# Shaping a minibinder for a mushroom lectin domain

The binder covers a patch of strands and loops on a ricin B lectin domain-containing protein from Agaricus bisporus, where aromatic and aliphatic side chains lie among polar and charged ones. All structures and binding effects described here come from computation, and none has been measured.

Target sequence: MIITHTAMAQSQWLTNGTFLIASRTNGNQVLAVQDGRLTTGVSIVVTNTQSTQNGAAIWSYHFDNMLINKRSGLALSVRRINATSGVSPGTKVVQEHINTNPTGMVQEWNYFAATGQIHPSFAGDSCITAGSQLNRGVATIERCVAGRVEQSWTVVALPS

Starting minibinder, 86 residues: MKLIKSFEFEFEGKKYTVNVYQKPGKKDTLYLIVTQDGGHMPIFIKVKKGNVEFQEASEELLKAILKEVKKNLKTPEEIYFIKLFA

This is the structural model for those sequences.
């Protein structure tokens, strides 16, 4: 058997409208701003869709791969280790103001529907990972592991 | 993205902050992020020559924003971008 890969996968966000980012570990759990809070630095968590209110689990795609929370107006973000690369495994996913200075935040994300993985645009071996109930569902960046369901997400379009 | 210009203006009694960005390697595109006080969803505008994409704004507000951006792109470093607003 000969397996050949000649094409790079393209990021597959819904670029129009709004959506949920549902965990494939449990179809009723989605990425949301913890407690619907409006402030910077607040964790992004996996939580029950019935527990979210006022748009805290609703995201939209803007510009080149930024995800903006409908409730807070803040961007899905992870703090960088350094200016050029480097997101340390275990780093919490948070919301922050859109930061166009490359030394501060990772705010551009690629989504690949076949694996369900969500990567920083510059770090294809790092994956948004669903938090456990013991950590109140806090999402983190972790090294990507093929087939790891906690790193597998479905983008669910919402009616306009 | 590199911030090129930041300014405020008022439209219909509301104050807006306009941030104008360029992304390295995309010299034919400006990215506008327009905010209000009070936790509102930002207005996102992508300007290319002959094409404007926007979300979260009325056409009237969009026209006002674009007019203000053109007014505010006046320095030698900024004049290069005026061609995008043809």
């Amino acid at each position: 058997m000969i397996i050949t890969h000649t094409a790079m996968a393209q990021s597959q966000w819904l670029t129009n409208g709004t959506f949920l980012i549902a965990s494939r570990t449990n179809g009723n759990q989605v990425l949301a701003v913890q407690d619907g809070r409006l402030t910077t630095g607040v964790s992004i968590v996996v939580t029950n869709t019935q527990s979210t209110q006022n748009g805290a689990a609703i995201w939209s795609y803007h510009f080149d791969n930024m995800l903006i929370n409908k409730r807070s107006g803040l961007a899905l973000s992870v703090r960088r280790i350094n200016a050029t690369s480097g997101v340390s495994p275990g780093t919490k996913v948070v919301q922050e103001h859109i930061n166009t200075n490359p030394t501060g935040m990772v705010q551009e994300w690629n989504y690949f529907a076949a694996t369900g993985q969500i990567h920083p645009s510059f770090a294809g071996d790092s994956c948004i990972t669903a938090g456990s109930q013991l950590n109140r569902g806090v999402a983190t960046i972790e090294r990507c592991v093929a087939g790891r369901v906690e790193q597998s997400w479905t983008v669910v379009a919402l009616p306009s | 993205m590199k911030l090129i210009k930041s300014f405020e203006f008022e439209f219909e009694g509301k104050k807006y902050t306009v941030n104008v960005y360029q992304k390295p390697g995309k010299k034919d595109t400006l990215y506008l992020i327009v905010t209000q006080d009070g936790g509102h969803m930002p207005i996102f505008i992508k300007v290319k020559k002959g094409n404007v994409e926007f979300q979260e704004a009325s056409e009237e507000l969009l026209k006002a924003i674009l007019k203000e951006v053109k007014k505010n792109l006046k320095t030698p470093e900024e004049i290069y971008f005026i061609k995008l607003f043809a």

At the start, the binder's Y31, I33 and F44 together cover target H62, F63, I68 and I98. Binder K23 and E56 form salt bridges with target D64 and K70, respectively. Each design is made from, and compared with, the best one so far, called the current lead.

## 1. Q55Y

What happens when a loop glutamine becomes tyrosine in Q55Y?

Result: The design underperforms in silico, and the starting binder remains the current lead. Glutamine hydrogen bonds to target H62, whereas tyrosine only grazes it, and binder M41 also loses contact with H62. The ring seems to offer little in return for the lost bond.

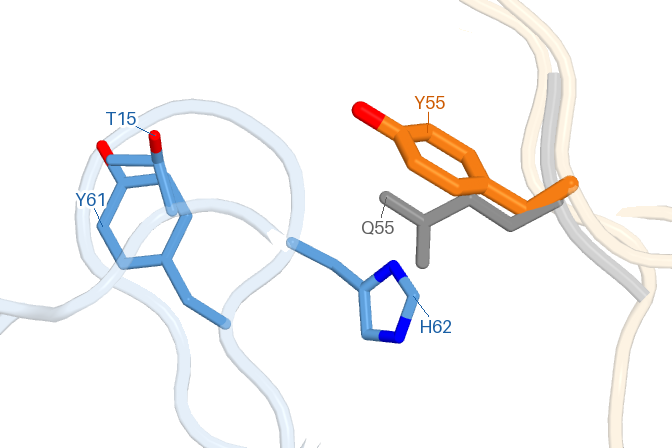
Q55Y near target T15, Y61 and H62, with the old side chain gray, the new one orange and target residues blue. Each close-up shows one of several predicted models, with close polar atoms joined by dashes; the text counts only contacts that most of the models share.

## 2. Q55K

How does lysine fare at the same position, in Q55K?

Result: Q55K is predicted to strengthen binding and enters the current lead. The hydrogen bond to target H62 gives way to bonds with the backbone of target T15 and Y61. Lysine's flexible chain and charged tip probably suit it to reaching backbone carbonyl oxygens. Binder Y31 also gains packing and a hydrogen bond with target D64, while binder K23 loses its packing there.

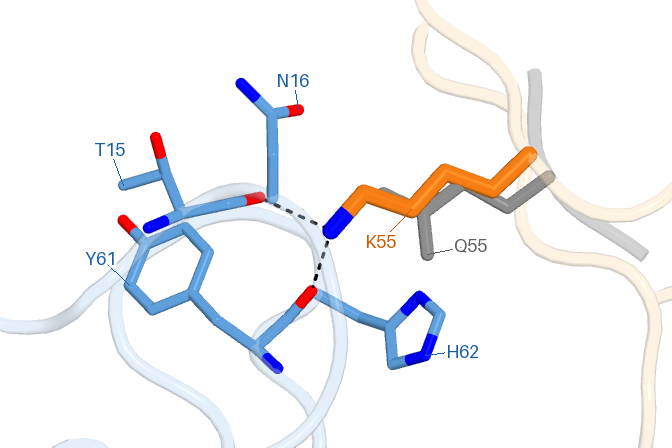
Q55K beside target T15, N16, Y61 and H62.

## 3. Y21F + K23I + Y31N + I33F

What follows from Y21F in strand 2, K23I in the next loop, and Y31N + I33F in strand 3?

Result: This design scores far below the current lead and cannot be placed reliably on the target. It gives up K23's salt bridges to target D64 and E108, and the Y31 side chain that lies against target F63 and bonds to D64. It also enlarges I33, which rests on target F63 and I98. Lost polar contacts or crowding could be responsible, but no edit can be singled out.

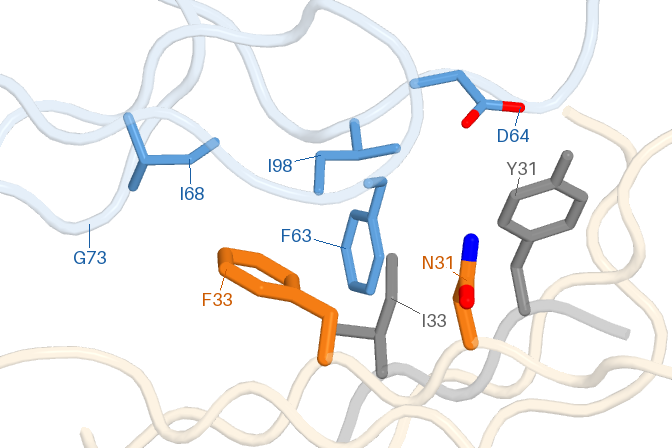
I33F and Y31N with target F63, D64, I68, G73 and I98.

## 4. M1K + Y31I

Does M1K at the binder's N-terminus, paired with Y31I, help or hurt?

Result: The pair comes out behind in the prediction and is dropped. M1 sits against target F63 and M66, while lysine only skims that area. Isoleucine at 31 still meets F63 but, shorter and without a hydroxyl, loses target D64. The binder shifts, gaining some packing but breaking the salt bridges from its K23 to target E108 and its K26 to target D64. These losses may outweigh the gains.

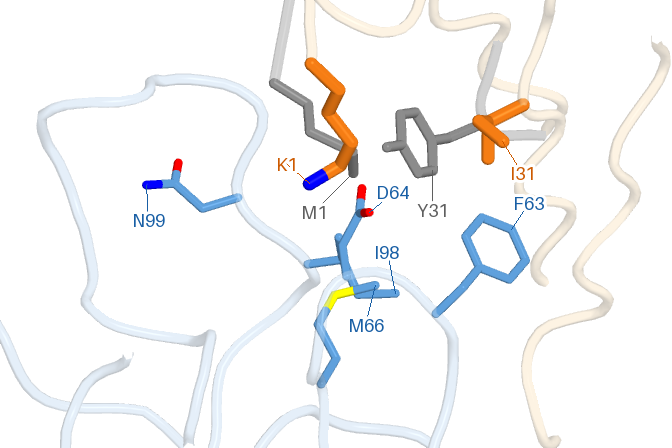
M1K and Y31I with target F63, D64, M66, I98 and N99.

## 5. F44L + A57V + E78Q

What is the effect of F44L in strand 4, A57V in a loop and E78Q in helix 2?

Result: The design outperforms the current lead in silico, so all three edits carry forward. Leucine contacts the same target residues as phenylalanine: H62, F63, I68 and I98. Binder M41 trades target H62 and I68 for K70 and G73, and binder I33 loses contact with F63. Binder positions 57 and 78 have no lasting target contact before or after. A ring appears unnecessary at 44, but the contacts do not reveal which edit brings the gain.

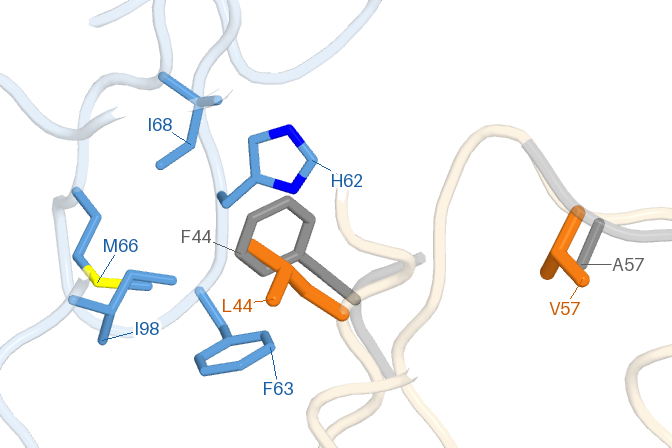
F44L and A57V with target H62, F63, M66, I68 and I98.

## 6. Y31M + E56G

How does the binder respond to Y31M with the loop edit E56G?

Result: Binding is predicted to weaken greatly, and the current lead stays. No dependable bound arrangement emerges. Methionine cannot reproduce tyrosine's hydrogen bond to target D64, and glycine removes the carboxylate that pairs with target K70. Either loss may matter, as may the flexibility glycine adds to the loop.

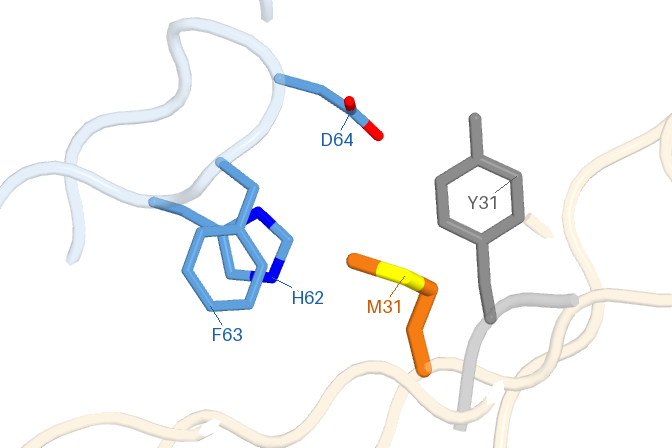
Y31M near target H62, F63 and D64.

## 7. E53K

What does reversing a charge in strand 5 with E53K do?

Result: E53K scores below the current lead and is not kept. Glutamate only brushes target F63, and lysine has no persistent target contact. So small a change in contacts does not explain the outcome.

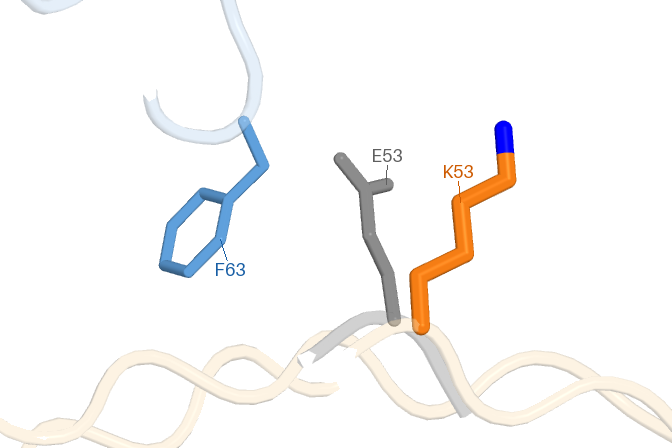
E53K beside target F63.

## 8. K26Y + L44R + K46N

Where does the loop edit K26Y, with L44R + K46N in strand 4, leave the design?

Result: It falls far behind in the prediction, with no trustworthy placement, and is discarded. Arginine puts a charge where leucine nestles among target H62, F63, I68 and I98, a largely nonpolar setting where burying it would probably be costly. K46N also removes a lysine that leans on F63 and pairs with target D64. Binder K26 has no steady target partner in the current lead, though its edit cannot be ruled out as a cause.

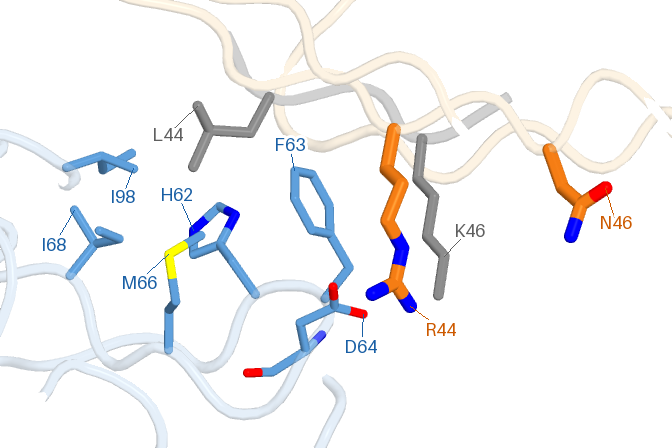
L44R and K46N, with the variant laid onto the earlier design's pose, near target H62, F63, D64, I68 and I98.

## 9. Y21L + K23H + L44I

How does Y21L + K23H + L44I compare with the current lead?

Result: It is predicted to bind far more weakly, so none of its edits is kept. Position 21 still meets target T100, but histidine at 23, shorter than lysine and mostly uncharged, loses the salt bridges to target D64 and E108. Isoleucine at 44 keeps target H62, I68 and I98 but misses F63, perhaps because it branches closer to the backbone. The bridge from binder E56 to target K70 also breaks. Any of these losses could contribute.

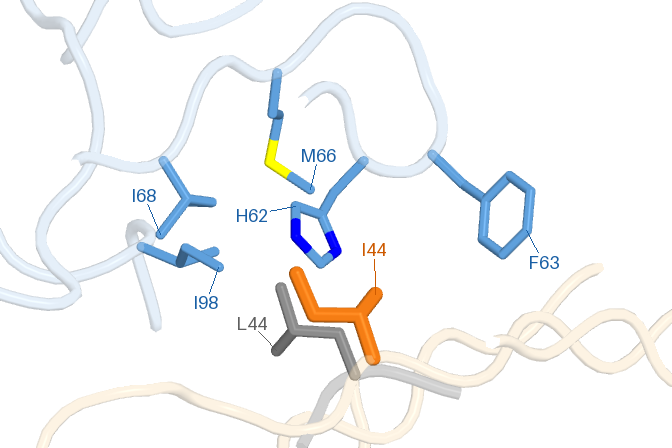
L44I among target H62, F63, M66, I68 and I98.

## 10. L44Q

What happens with L44Q alone?

Result: The design underperforms by a wide margin in silico and is set aside. Its position on the target becomes uncertain. Glutamine is close to leucine in size but brings a polar amide to the site framed by target H62, F63, I68 and I98. As a lone edit, it gives the clearest evidence that binder position 44 favors a hydrophobic side chain.

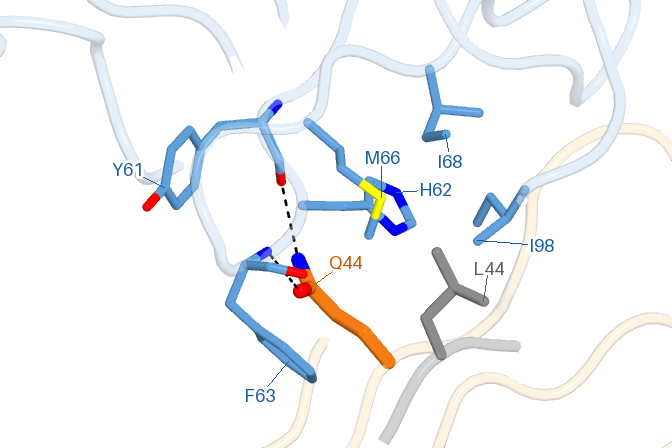
L44Q with target Y61, H62, F63, M66, I68 and I98.

## 11. Y21A + H40N

What comes of Y21A in strand 2 together with H40N in a loop?

Result: The pair comes out ahead in the prediction and joins the current lead. Alanine retains only a faint contact with target T100. Asparagine keeps histidine's hydrogen bond to the backbone of target R71, though not its packing against S72, and binder K23 gains packing with target D64. A large side chain at 21 seems dispensable, but the gain cannot be assigned to either edit.

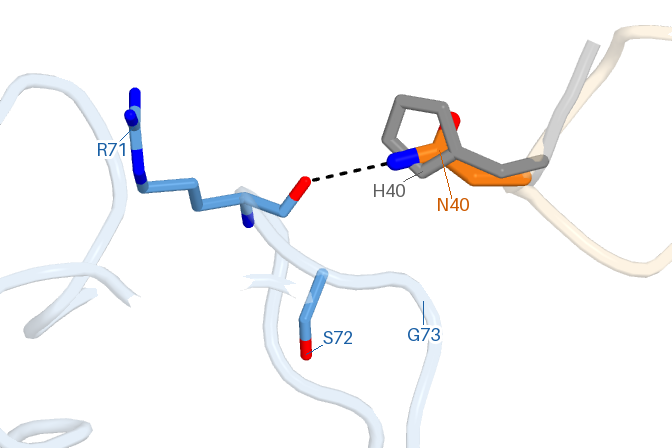
H40N beside target R71, S72 and G73.

## 12. M41L + P42W

How do the neighboring loop edits M41L + P42W fare?

Result: They score far below the current lead, yield no reliable complex and are dropped. Before the edits, M41 lies against target K70 and G73, and P42 against G73. A target glycine allows a close approach, so tryptophan may be too bulky here. Losing proline's rigidity or methionine's reach could also play a part.

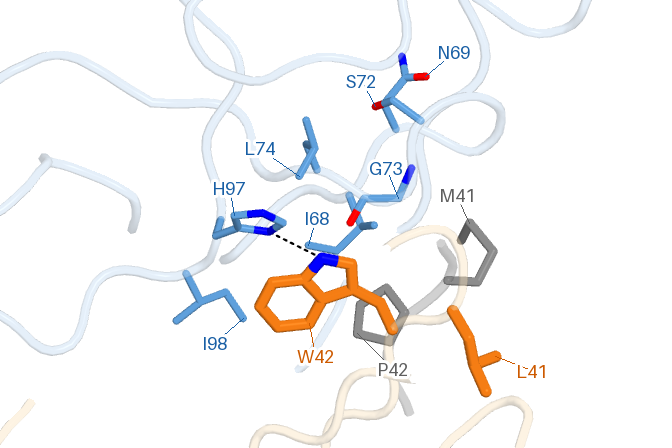
P42W and M41L near target I68, N69, S72, G73 and I98.

## 13. M41G + E56A

What if two loop side chains shrink, in M41G + E56A?

Result: The edits are predicted to weaken binding sharply, leaving the current lead in place. Glycine at 41 loses target K70 and hardly reaches G73, while alanine at 56 cannot form the K70 salt bridge. Binder N40 also loses its bond to target R71, and binder L44 its contact with target I68. Releasing K70 from both partners may loosen this side of the interface.

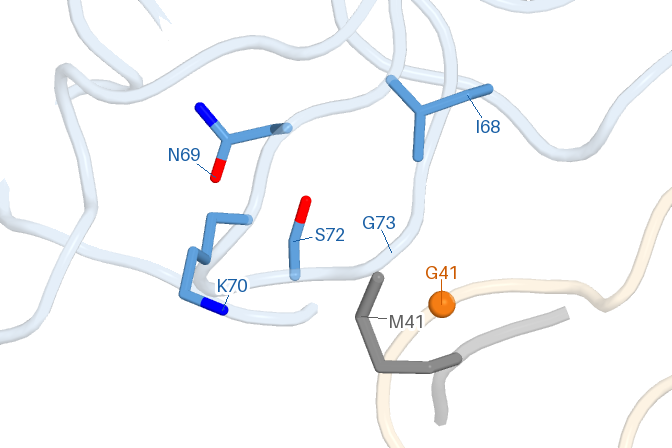
M41G with target I68, N69, K70, S72 and G73.

## 14. K2R + N51G + F54Y + A86N

What is the outcome of K2R in strand 1, N51G in strand 5, and F54Y + A86N in loops?

Result: This design is predicted to bind more tightly and becomes the current lead. Arginine at 2, like lysine, makes only glancing contact with target T100, and the other edited positions have no sustained target contact before or after. The contacts leave the improvement unexplained.

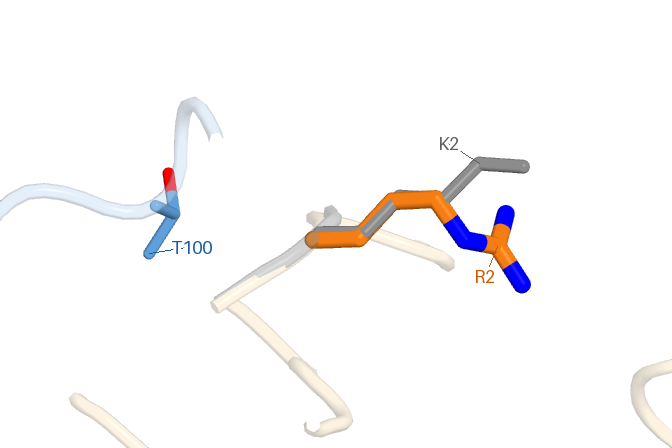
K2R near target T100.

## 15. Y31V + N40W

How does Y31V in strand 3 work out alongside the loop edit N40W?

Result: The design comes out far behind in the prediction and is not adopted. Valine keeps target F63 but loses the packing and hydrogen bond with D64. Tryptophan replaces asparagine's bonds to the backbone of target R71 and S72 with marginal contacts. Despite new packing by binder M1 and M41, binder L3, K26 and L44 lose contacts with target T100, D64 and I68, respectively. The missing hydrogen bonds are a plausible cause, though the edits cannot be separated.

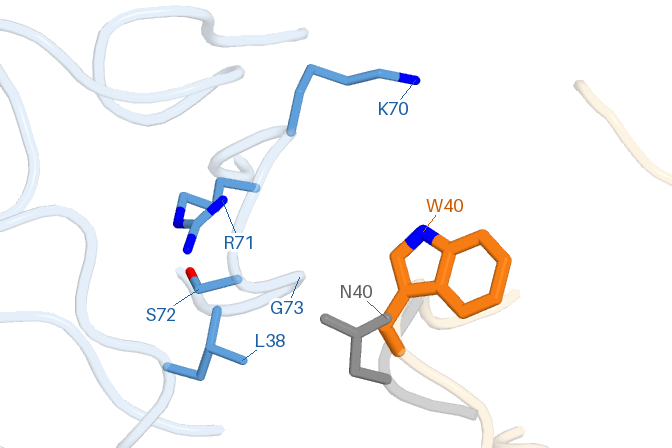
N40W with target L38, K70, R71, S72 and G73.

## What this target wants from a binder

Design 14 is the best overall and scores far above the starting binder in silico. It carries K2R + Y21A + H40N + F44L + N51G + F54Y + Q55K + A57V + E78Q + A86N, and its interface is predicted with confidence.

Final sequence: MRLIKSFEFEFEGKKYTVNVAQKPGKKDTLYLIVTQDGGNMPILIKVKKGGVEYKEVSEELLKAILKEVKKNLKTPEQIYFIKLFN

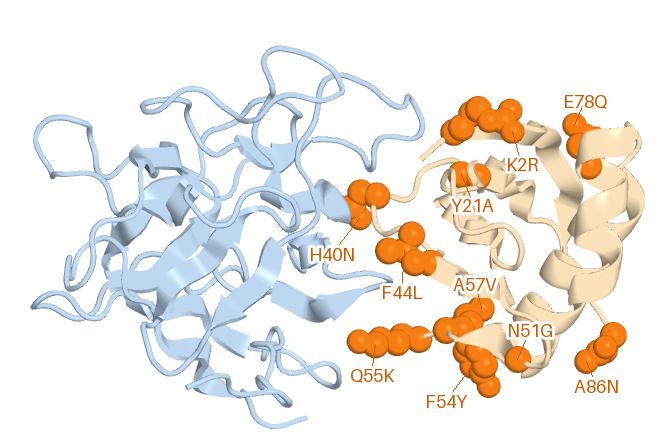
The whole final complex, with the target pale blue, the binder pale orange and side chains that differ from the start as orange spheres.

The predictions favor a hydrophobic center over target H62, F63, I68 and I98. Leucine or phenylalanine serves at binder position 44, with I33 alongside. Tyrosine is favored at binder position 31, where it can both cover F63 and hydrogen bond to target D64. Every design replacing it falls behind, although each also contains other edits.

Around that center, the predictions favor complementary charges and hydrogen bonds to the target's backbone. Binder K23, K26 and K46 pair with target D64, K23 also reaches target E108, and binder E56 pairs with target K70. Lysine at binder position 55 bonds to the backbone of target T15 and Y61 and is the only edit to improve the prediction by itself. Binder N40 bonds to the backbone of target R71 and S72, binder M41 and P42 fit against target G73, and binder L3 joins target T100 backbone to backbone.

The predictions argue against a polar side chain at binder position 44, tyrosine at 55 and lysine at 53. With less certainty, because the edits come in groups, they also discourage arginine or isoleucine at 44, tryptophan at 40 or 42, glycine at 41, and removing the charges at 23, 46 or 56.